# Designing a minibinder against the ribonuclease VapC

The surface covered here belongs to the bacterial ribonuclease VapC. It is formed by neighbouring helices and their adjoining loops, and mixes nonpolar side chains with charged and polar ones. A 66-residue minibinder lays its second and third helices across it.

Target sequence: MILVDTSVWIDHFRHSEPLLAEALVRQEVVMHPMVIGELATGNLRDRAQTLSDLRSLPPASEASFGEGLHFLESRKLHGKGLGWIDIQLLASAVLGSFRLWSSDKRLRDAAKALDVAFEPKRTS

Starting binder: MSILEMAKLLLKVLEDSGDDDEDLKMFREVLKKFIKKYEKADPEERPRRDKLFYLMFEQYIEEIFQ

All structures and effects described here come from computational prediction and may not reflect real binding. Each trial makes one or more swaps in the baseline, the best binder so far.

## The two contact helices

Trial 1 combines Met26Tyr, Leu52Val and Tyr54Thr. Met26 rests on the target's Pro18 and Leu19, Leu52 lies against its Leu24 and Gln27, and Tyr54 grazes its Gln49 and Asp53. The result is a large predicted loss, and the starting design stays. No reliable placement emerges for the variant, so the damage cannot be traced to a particular swap.

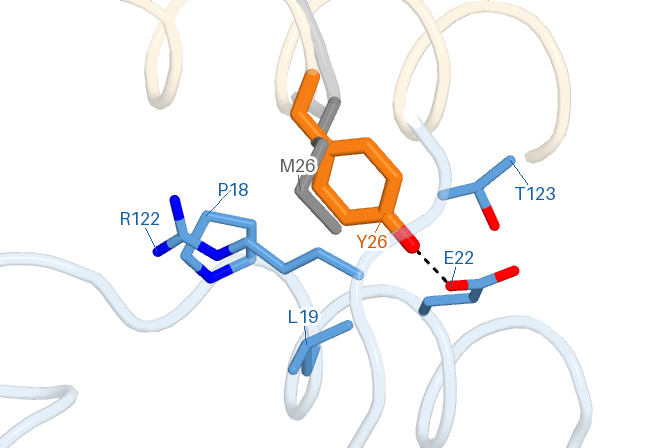
Met26Tyr near the target's Pro18, Leu19 and Glu22, with the old side chain gray, the new one orange and target residues blue. These views use one predicted model apiece and draw its polar contacts as dashes; some don't hold up in repeat predictions, and the text doesn't count them.

Trial 2 makes Phe27Leu, Phe34Ala and Tyr60Val. Phe27 covers the target from Ser16 to Pro18 and at Ala21, Phe34 meets target Val25, and Tyr60 brushes target Ser16. Computed binding goes down sharply, and the binder's position becomes uncertain. Removing these aromatic rings together may strip away too much nonpolar surface.

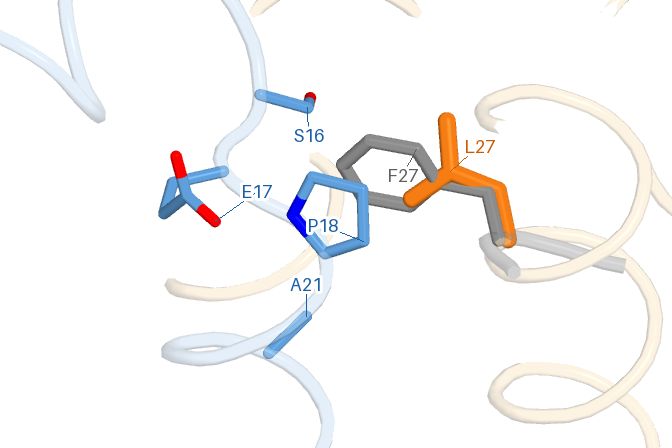
Phe27Leu with the target's Ser16, Glu17, Pro18 and Ala21.

In trial 3 the swaps are Met26Leu, Leu55Lys and Glu58Tyr. Met26 touches the target's Pro18 and Leu19, and Glu58 its Phe13. Leu55 sits among target Trp9, Asp53, Leu54 and Leu57, with a backbone hydrogen bond to target His12. The predicted loss is large, with no dependable docked structure. Lysine is a plausible culprit, since burying a charge among nonpolar side chains is costly, but it is not tested alone.

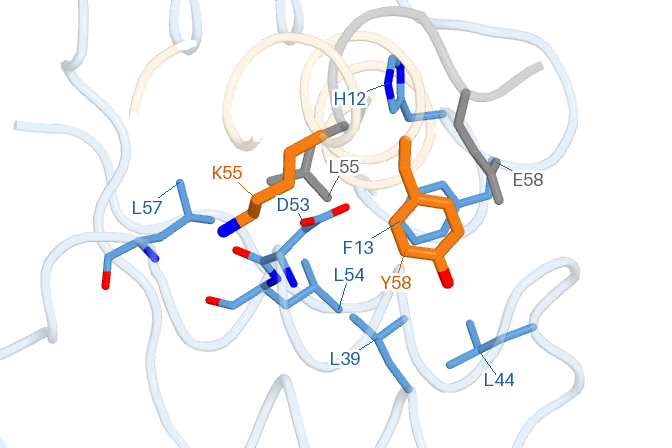
Leu55Lys and Glu58Tyr, overlaid on the baseline pose, near the target's His12, Phe13, Leu54 and Leu57.

Trial 4 brings Lys37Arg, Lys51Ile and Leu52Ala. Lys37 only skims the target's Val25, while Leu52 contacts its Leu24 and Gln27. Lys51 forms a salt bridge with target Asp53, hydrogen bonds to target Ser52 and leans on target Ser56. Computed binding goes down. Ile51 still meets Asp53 and Ser56 but cannot make the polar bonds, Ala52 reaches only Leu24, and Arg37 brings a like charge close to target Arg26. Any of these could contribute.

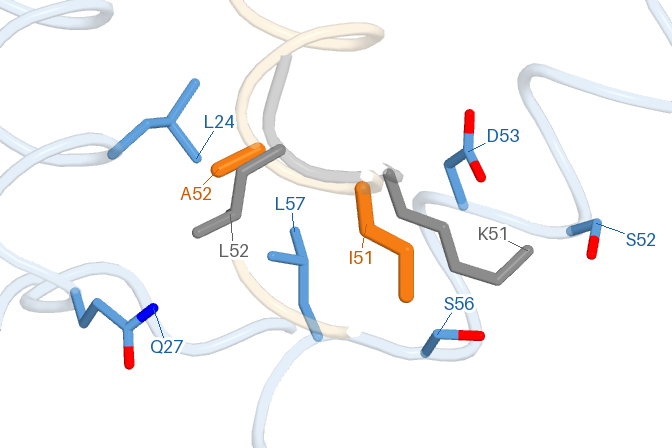
Lys51Ile and Leu52Ala with the target's Leu24, Gln27, Ser52 and Asp53.

Trial 5 is Val30Asn alone, at a site nestled against the target's Ala21, Glu22 and Val25. It gives a predicted loss. Asn30 gains a hydrogen bond to the backbone of target Pro18 but lets go of Val25, and binder Leu55 slips off target Trp9. The compact, branched shape of valine probably fits here in a way that the new bond cannot make up for.

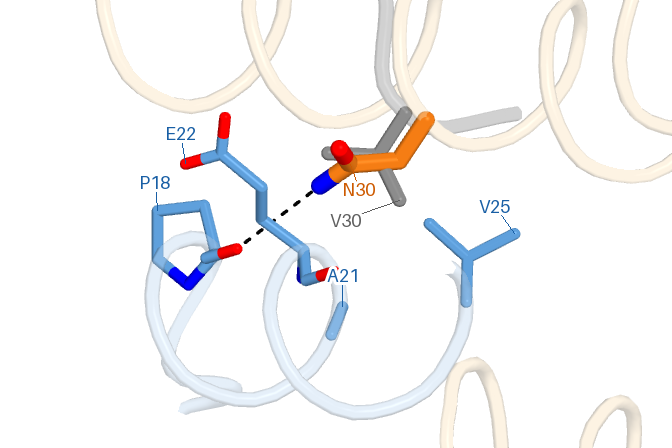
Val30Asn beside the target's Pro18, Ala21, Glu22 and Val25.

## Around the target's His12 and Leu24

Trial 6 joins Phe27Tyr, Met56Tyr and Tyr60His. Phe27 lies over the target's Ser16 to Pro18 and Ala21, and Tyr60 is just within reach of Ser16. Met56 fits against target Ala21, Leu24 and Val25, and its backbone bonds to target His12. Computed binding falls steeply, and no convincing complex forms. A rigid ring may be too bulky at position 56, although the other swaps could share the blame.

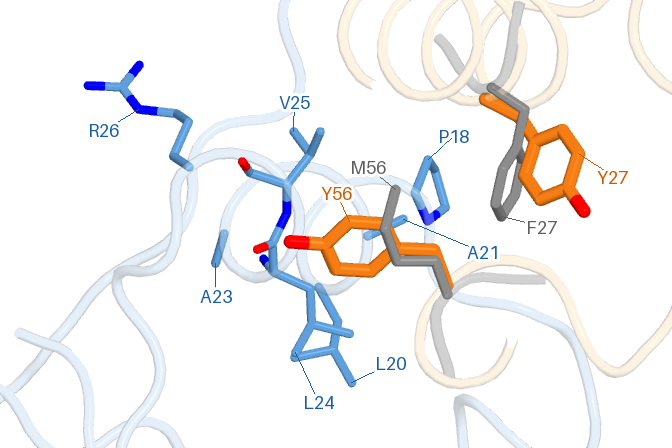
Met56Tyr and Phe27Tyr, overlaid on the baseline pose, near the target's Pro18, Ala21, Leu24 and Val25.

Trial 7, Leu55Gly, removes the side chain that sits among the target's Trp9, Leu54 and Leu57. This swap by itself causes a large predicted loss and leaves the binding mode unresolved. Leucine likely anchors the binder in this nonpolar pocket. Glycine would leave the pocket empty, and its flexibility also tends to weaken a helix.

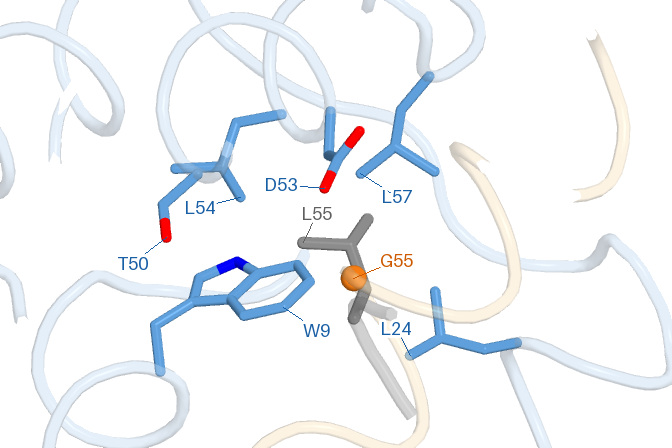
Leu55Gly, overlaid on the baseline pose, among the target's Trp9, Leu24, Leu54 and Leu57.

## The rim of the interface

Trial 8 shortens an acidic binder side chain with Glu22Asp. The glutamate makes only glancing contact with Ser124, the target's last residue. Computed binding is essentially unchanged, and the swap is not kept. Asp22 rests against Ser124, but touching an exposed chain end probably adds little.

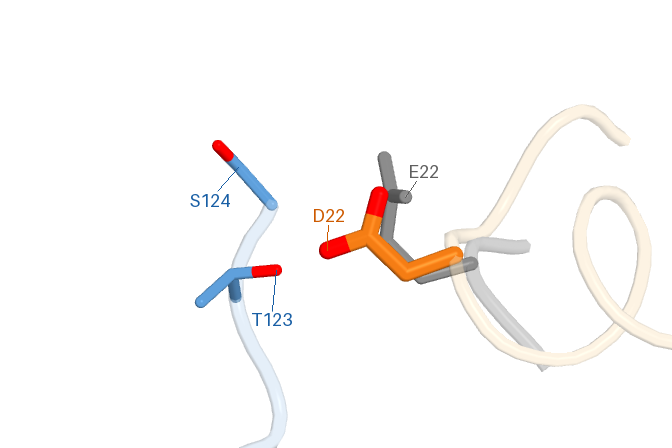
Glu22Asp next to the target's Thr123 and Ser124.

Trial 9 tests Tyr54His, where the tyrosine lightly touches the target's Gln49 and Asp53. There is a predicted gain, and His54 enters the baseline. The histidine touches the same residues just as lightly, while binder Leu52 loses contact with target Gln27. The contacts do not explain the improvement.

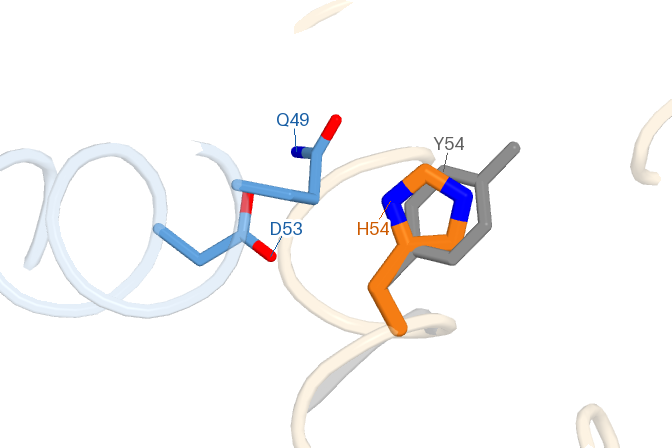
Tyr54His with the target's Gln49 and Asp53.

## From the target's Val25 to its Arg45 loop

Trial 10 makes Phe34Tyr, Met56Arg and Gln59Asp. Phe34 leans on the target's Val25, Met56 on its Ala21, Leu24 and Val25, and in this baseline Gln59 skirts its Arg14 to Ser16. A large predicted loss follows, without a trustworthy pose, so the swaps are dropped. Arginine at position 56 would push a long, charged side chain into a nonpolar patch, which is one possible cause.

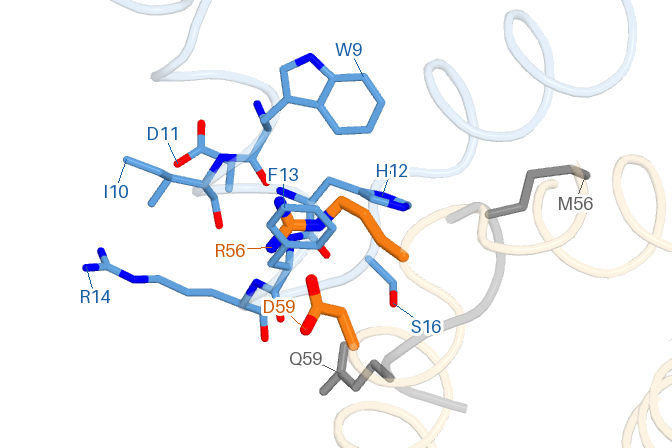
Met56Arg and Gln59Asp, overlaid on the baseline pose, near the target's Trp9, His12, Phe13 and Ser16.

Trial 11 combines Val30Leu, Lys33His and Leu55Trp. Val30 contacts the target's Ala21, Glu22 and Val25, and Leu55 occupies the pocket beside its Trp9. Lys33 pairs with target Glu22, touches Val25 and lies near the like charge of target Arg26. Computed binding goes far down, and the binder finds no settled position. Crowding from the larger side chains and a weakened charge pair are both possible reasons.

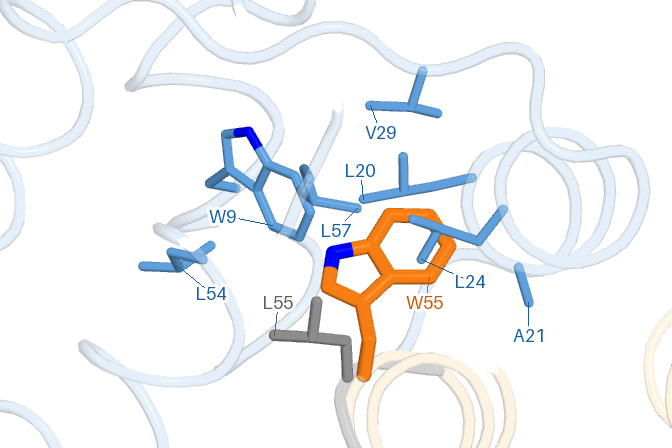
Leu55Trp, overlaid on the baseline pose, among the target's Trp9, Leu24, Leu54 and Leu57.

Trial 12 pairs Arg49Gln with Glu62His. Binder Arg49 hardly reaches the target's Gln27, whereas Glu62 lies against target Arg45 and now forms a salt bridge with it. Computed binding goes up, and both swaps join the baseline. Binder Gln49 remains marginal, and His62 stays against Arg45 without the salt bridge. Elsewhere, binder Lys37 gains a hydrogen bond to the backbone of target Val25, and binder Arg48 loses one to target Gln27. Neither swap can be credited alone, but the exposed salt bridge appears dispensable.

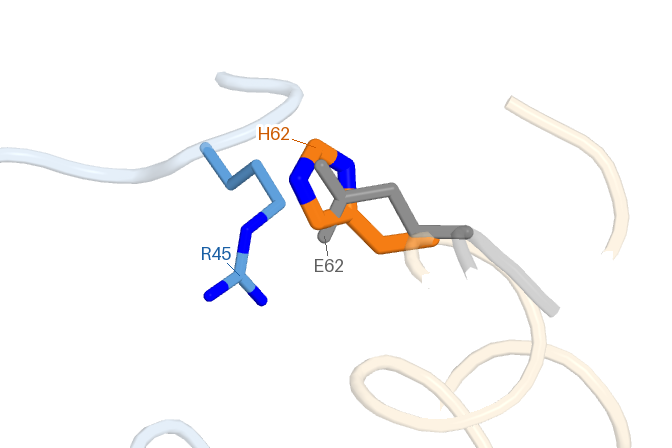
Glu62His beside the target's Arg45.

Trial 13 applies Leu55Trp and His62Asp to the leucine in the target's Trp9 pocket and the histidine on its Arg45. The predicted loss is large, and the complex is too uncertain for its contacts to be read. Tryptophan at position 55 accompanies a steep drop both here and in trial 11. That suggests it overfills the pocket, though neither trial isolates it.

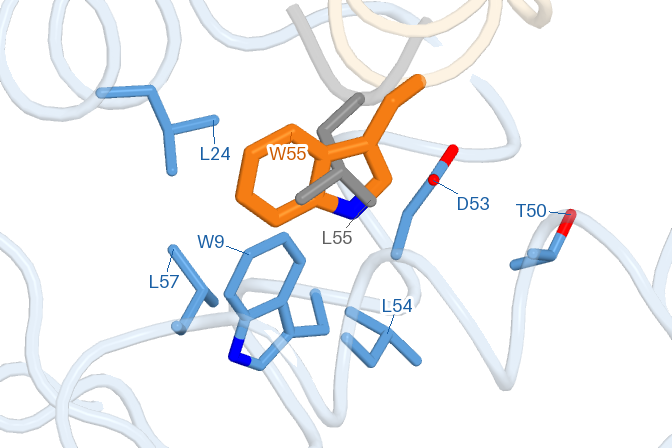
Leu55Trp with the target's Trp9, Thr50, Asp53, Leu54 and Leu57.

## The patch beside the target's Ala21 and Phe13

Trial 14 is Met56Asn, replacing the side chain that contacts the target's Ala21, Leu24 and Val25. Computed binding drops sharply. Asn56 hydrogen bonds to target His12 and the backbone of Ala21 but no longer reaches Val25, and binder Phe27 and Val30 also shed contacts. The likely problem is a polar amide buried in a largely nonpolar site, where its new bonds may not repay the cost of giving up water.

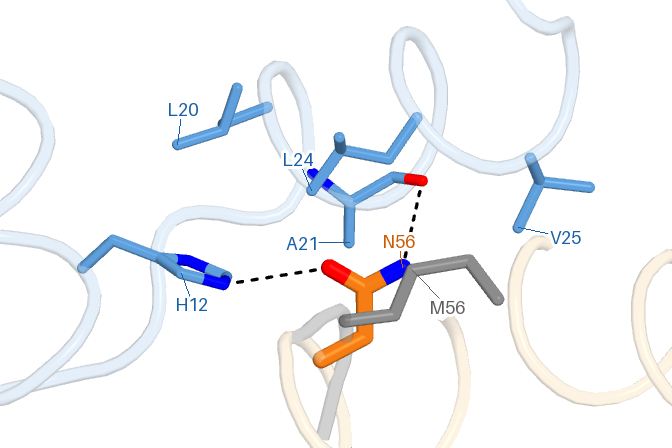
Met56Asn among the target's His12, Ala21, Leu24 and Val25.

Trial 15 makes Phe27Asn, Met56Ala and Glu58Phe. Phe27 covers the target's Ser16 to Pro18 and Ala21, and Met56 its Ala21, Leu24 and Val25. Glu58 touches target Phe13 and, in this baseline, forms a salt bridge with target Arg45. The outcome is a predicted gain, and all three swaps are carried forward.

Asn27 hydrogen bonds to the backbone of target Ser16 and still touches Pro18. Ala56 keeps Ala21, Leu24 and the backbone bond to target His12, while Phe58 spreads over target Phe13, Arg45 and Thr50. Binder Leu52 and Leu55 also pick up contact with Leu24. A small nonpolar residue may let the helix settle closer while the new ring covers more surface, but the separate contributions are unknown.

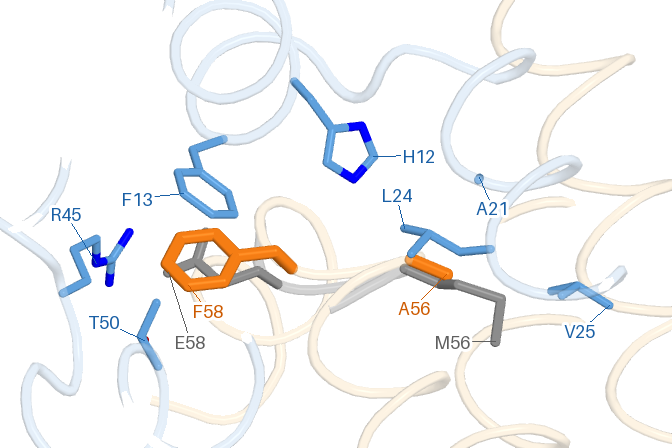
Met56Ala and Glu58Phe with the target's Phe13, Ala21, Leu24, Arg45 and Thr50.

## Along the target's Ser16 and Arg45 loops

Trial 16 is Gln59Val. The glutamine now rests on the target's Arg14 and hydrogen bonds to its Ser16. Computed binding holds level, so the baseline stands. Val59 touches target Phe13 and Ser16, and binder Leu55 also reaches Phe13, but binder Asn27 loses its bond to the Ser16 backbone. Added nonpolar contact seems to offset the lost hydrogen bonds.

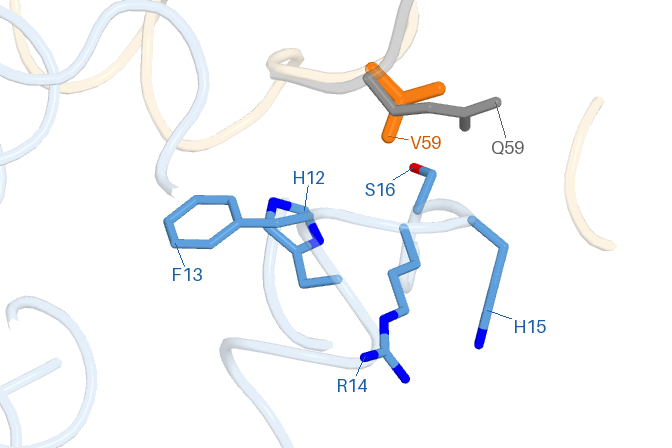
Gln59Val along the target's His12 to Ser16.

Trial 17 combines Met26Ile, Leu31Ala and Gln59Val. Met26 lies on the target's Pro18 and Leu19, Leu31 has no lasting target contact, and Gln59 meets target Arg14 and Ser16. No real change is predicted, and none of the swaps is kept. Ile26 preserves the methionine's contacts, Ala31 stays clear of the target, and Val59 touches target Phe13, His15 and Ser16. Another nonpolar side chain apparently serves at position 26.

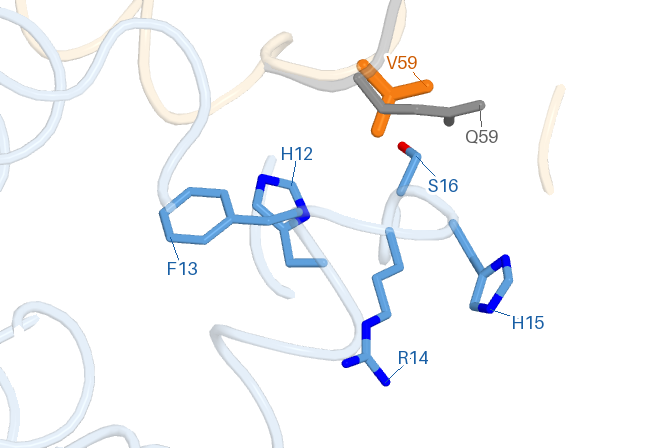
Gln59Val near the target's Phe13, His15 and Ser16.

Trial 18, His62Gln, changes a residue that lies against the target's Arg45 and shares a backbone hydrogen bond with it. Computed binding stays about the same, and histidine remains. Gln62 keeps the contact without the hydrogen bond, suggesting that this bond matters little.

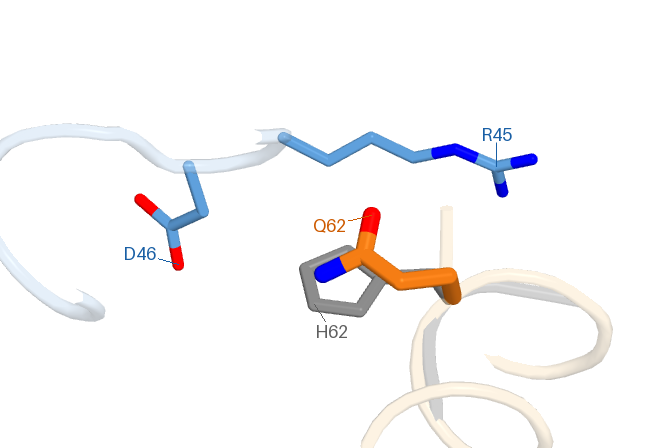
His62Gln beside the target's Arg45 and Asp46.

Trial 19 pairs Val30Thr with Gln59Val. Val30 meets the target's Ala21, Glu22 and Val25, and Gln59 its Arg14 and Ser16. The prediction is neutral, leaving the baseline in place. Thr30 retains all of valine's partners, and Val59 again touches target Phe13, His15 and Ser16. Threonine is branched like valine, which may explain why it holds Val25 where asparagine does not.

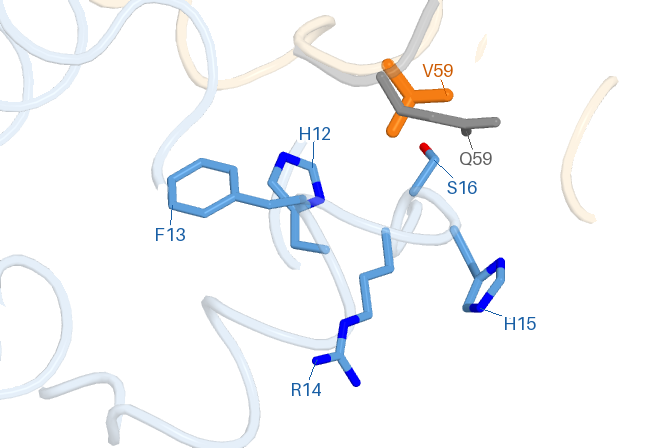
Gln59Val with the target's Phe13, Arg14, His15 and Ser16.

## What VapC wants from a binder

The best design is the one from trial 15, carrying Phe27Asn, Arg49Gln, Tyr54His, Met56Ala, Glu58Phe and Glu62His. Its interface is confidently modelled, and its predicted gain over the start is large.

Final binder: MSILEMAKLLLKVLEDSGDDDEDLKMNREVLKKFIKKYEKADPEERPRQDKLFHLAFFQYIHEIFQ

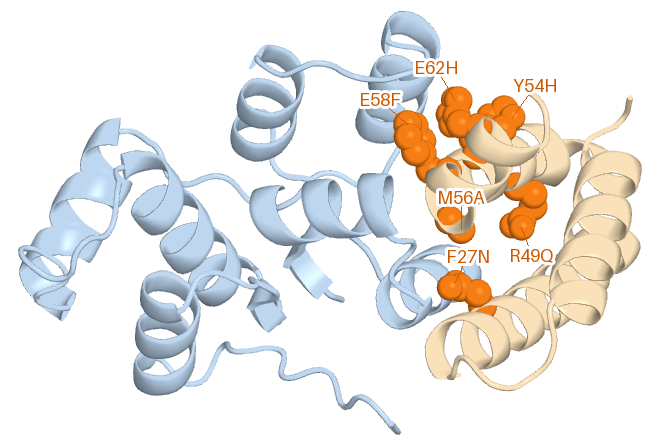
The whole final complex, with the target pale blue, the binder pale orange and side chains that differ from the start as orange spheres.

The predictions favor a closely fitted nonpolar centre. Binder position 55 wants leucine among the target's Trp9, Leu24, Leu54 and Leu57. Position 56 suits alanine or methionine against target Ala21 and Leu24, and position 30 suits valine or similarly shaped threonine against target Val25. In the best design, binder Phe58 also covers target Phe13 and Arg45, although its benefit is seen only in combination.

Around that centre, the favored design keeps salt bridges from binder Asp23, Lys33 and Lys51 to target Arg122, Glu22 and Asp53, respectively, and a hydrogen bond from binder Asn27 to the target's Ser16 backbone. Histidine is preferred over tyrosine at binder position 54. There is more freedom at binder position 59, which takes glutamine or valine, and at 62, which takes histidine or glutamine.

The clearest things to avoid, by these predictions, are glycine at binder position 55 and asparagine at 30 or 56. Charged or bulky aromatic side chains at 55 and 56 also look unfavorable, though they appear only alongside other swaps. On this surface, an extra hydrogen bond is not expected to make up for a poorer nonpolar fit.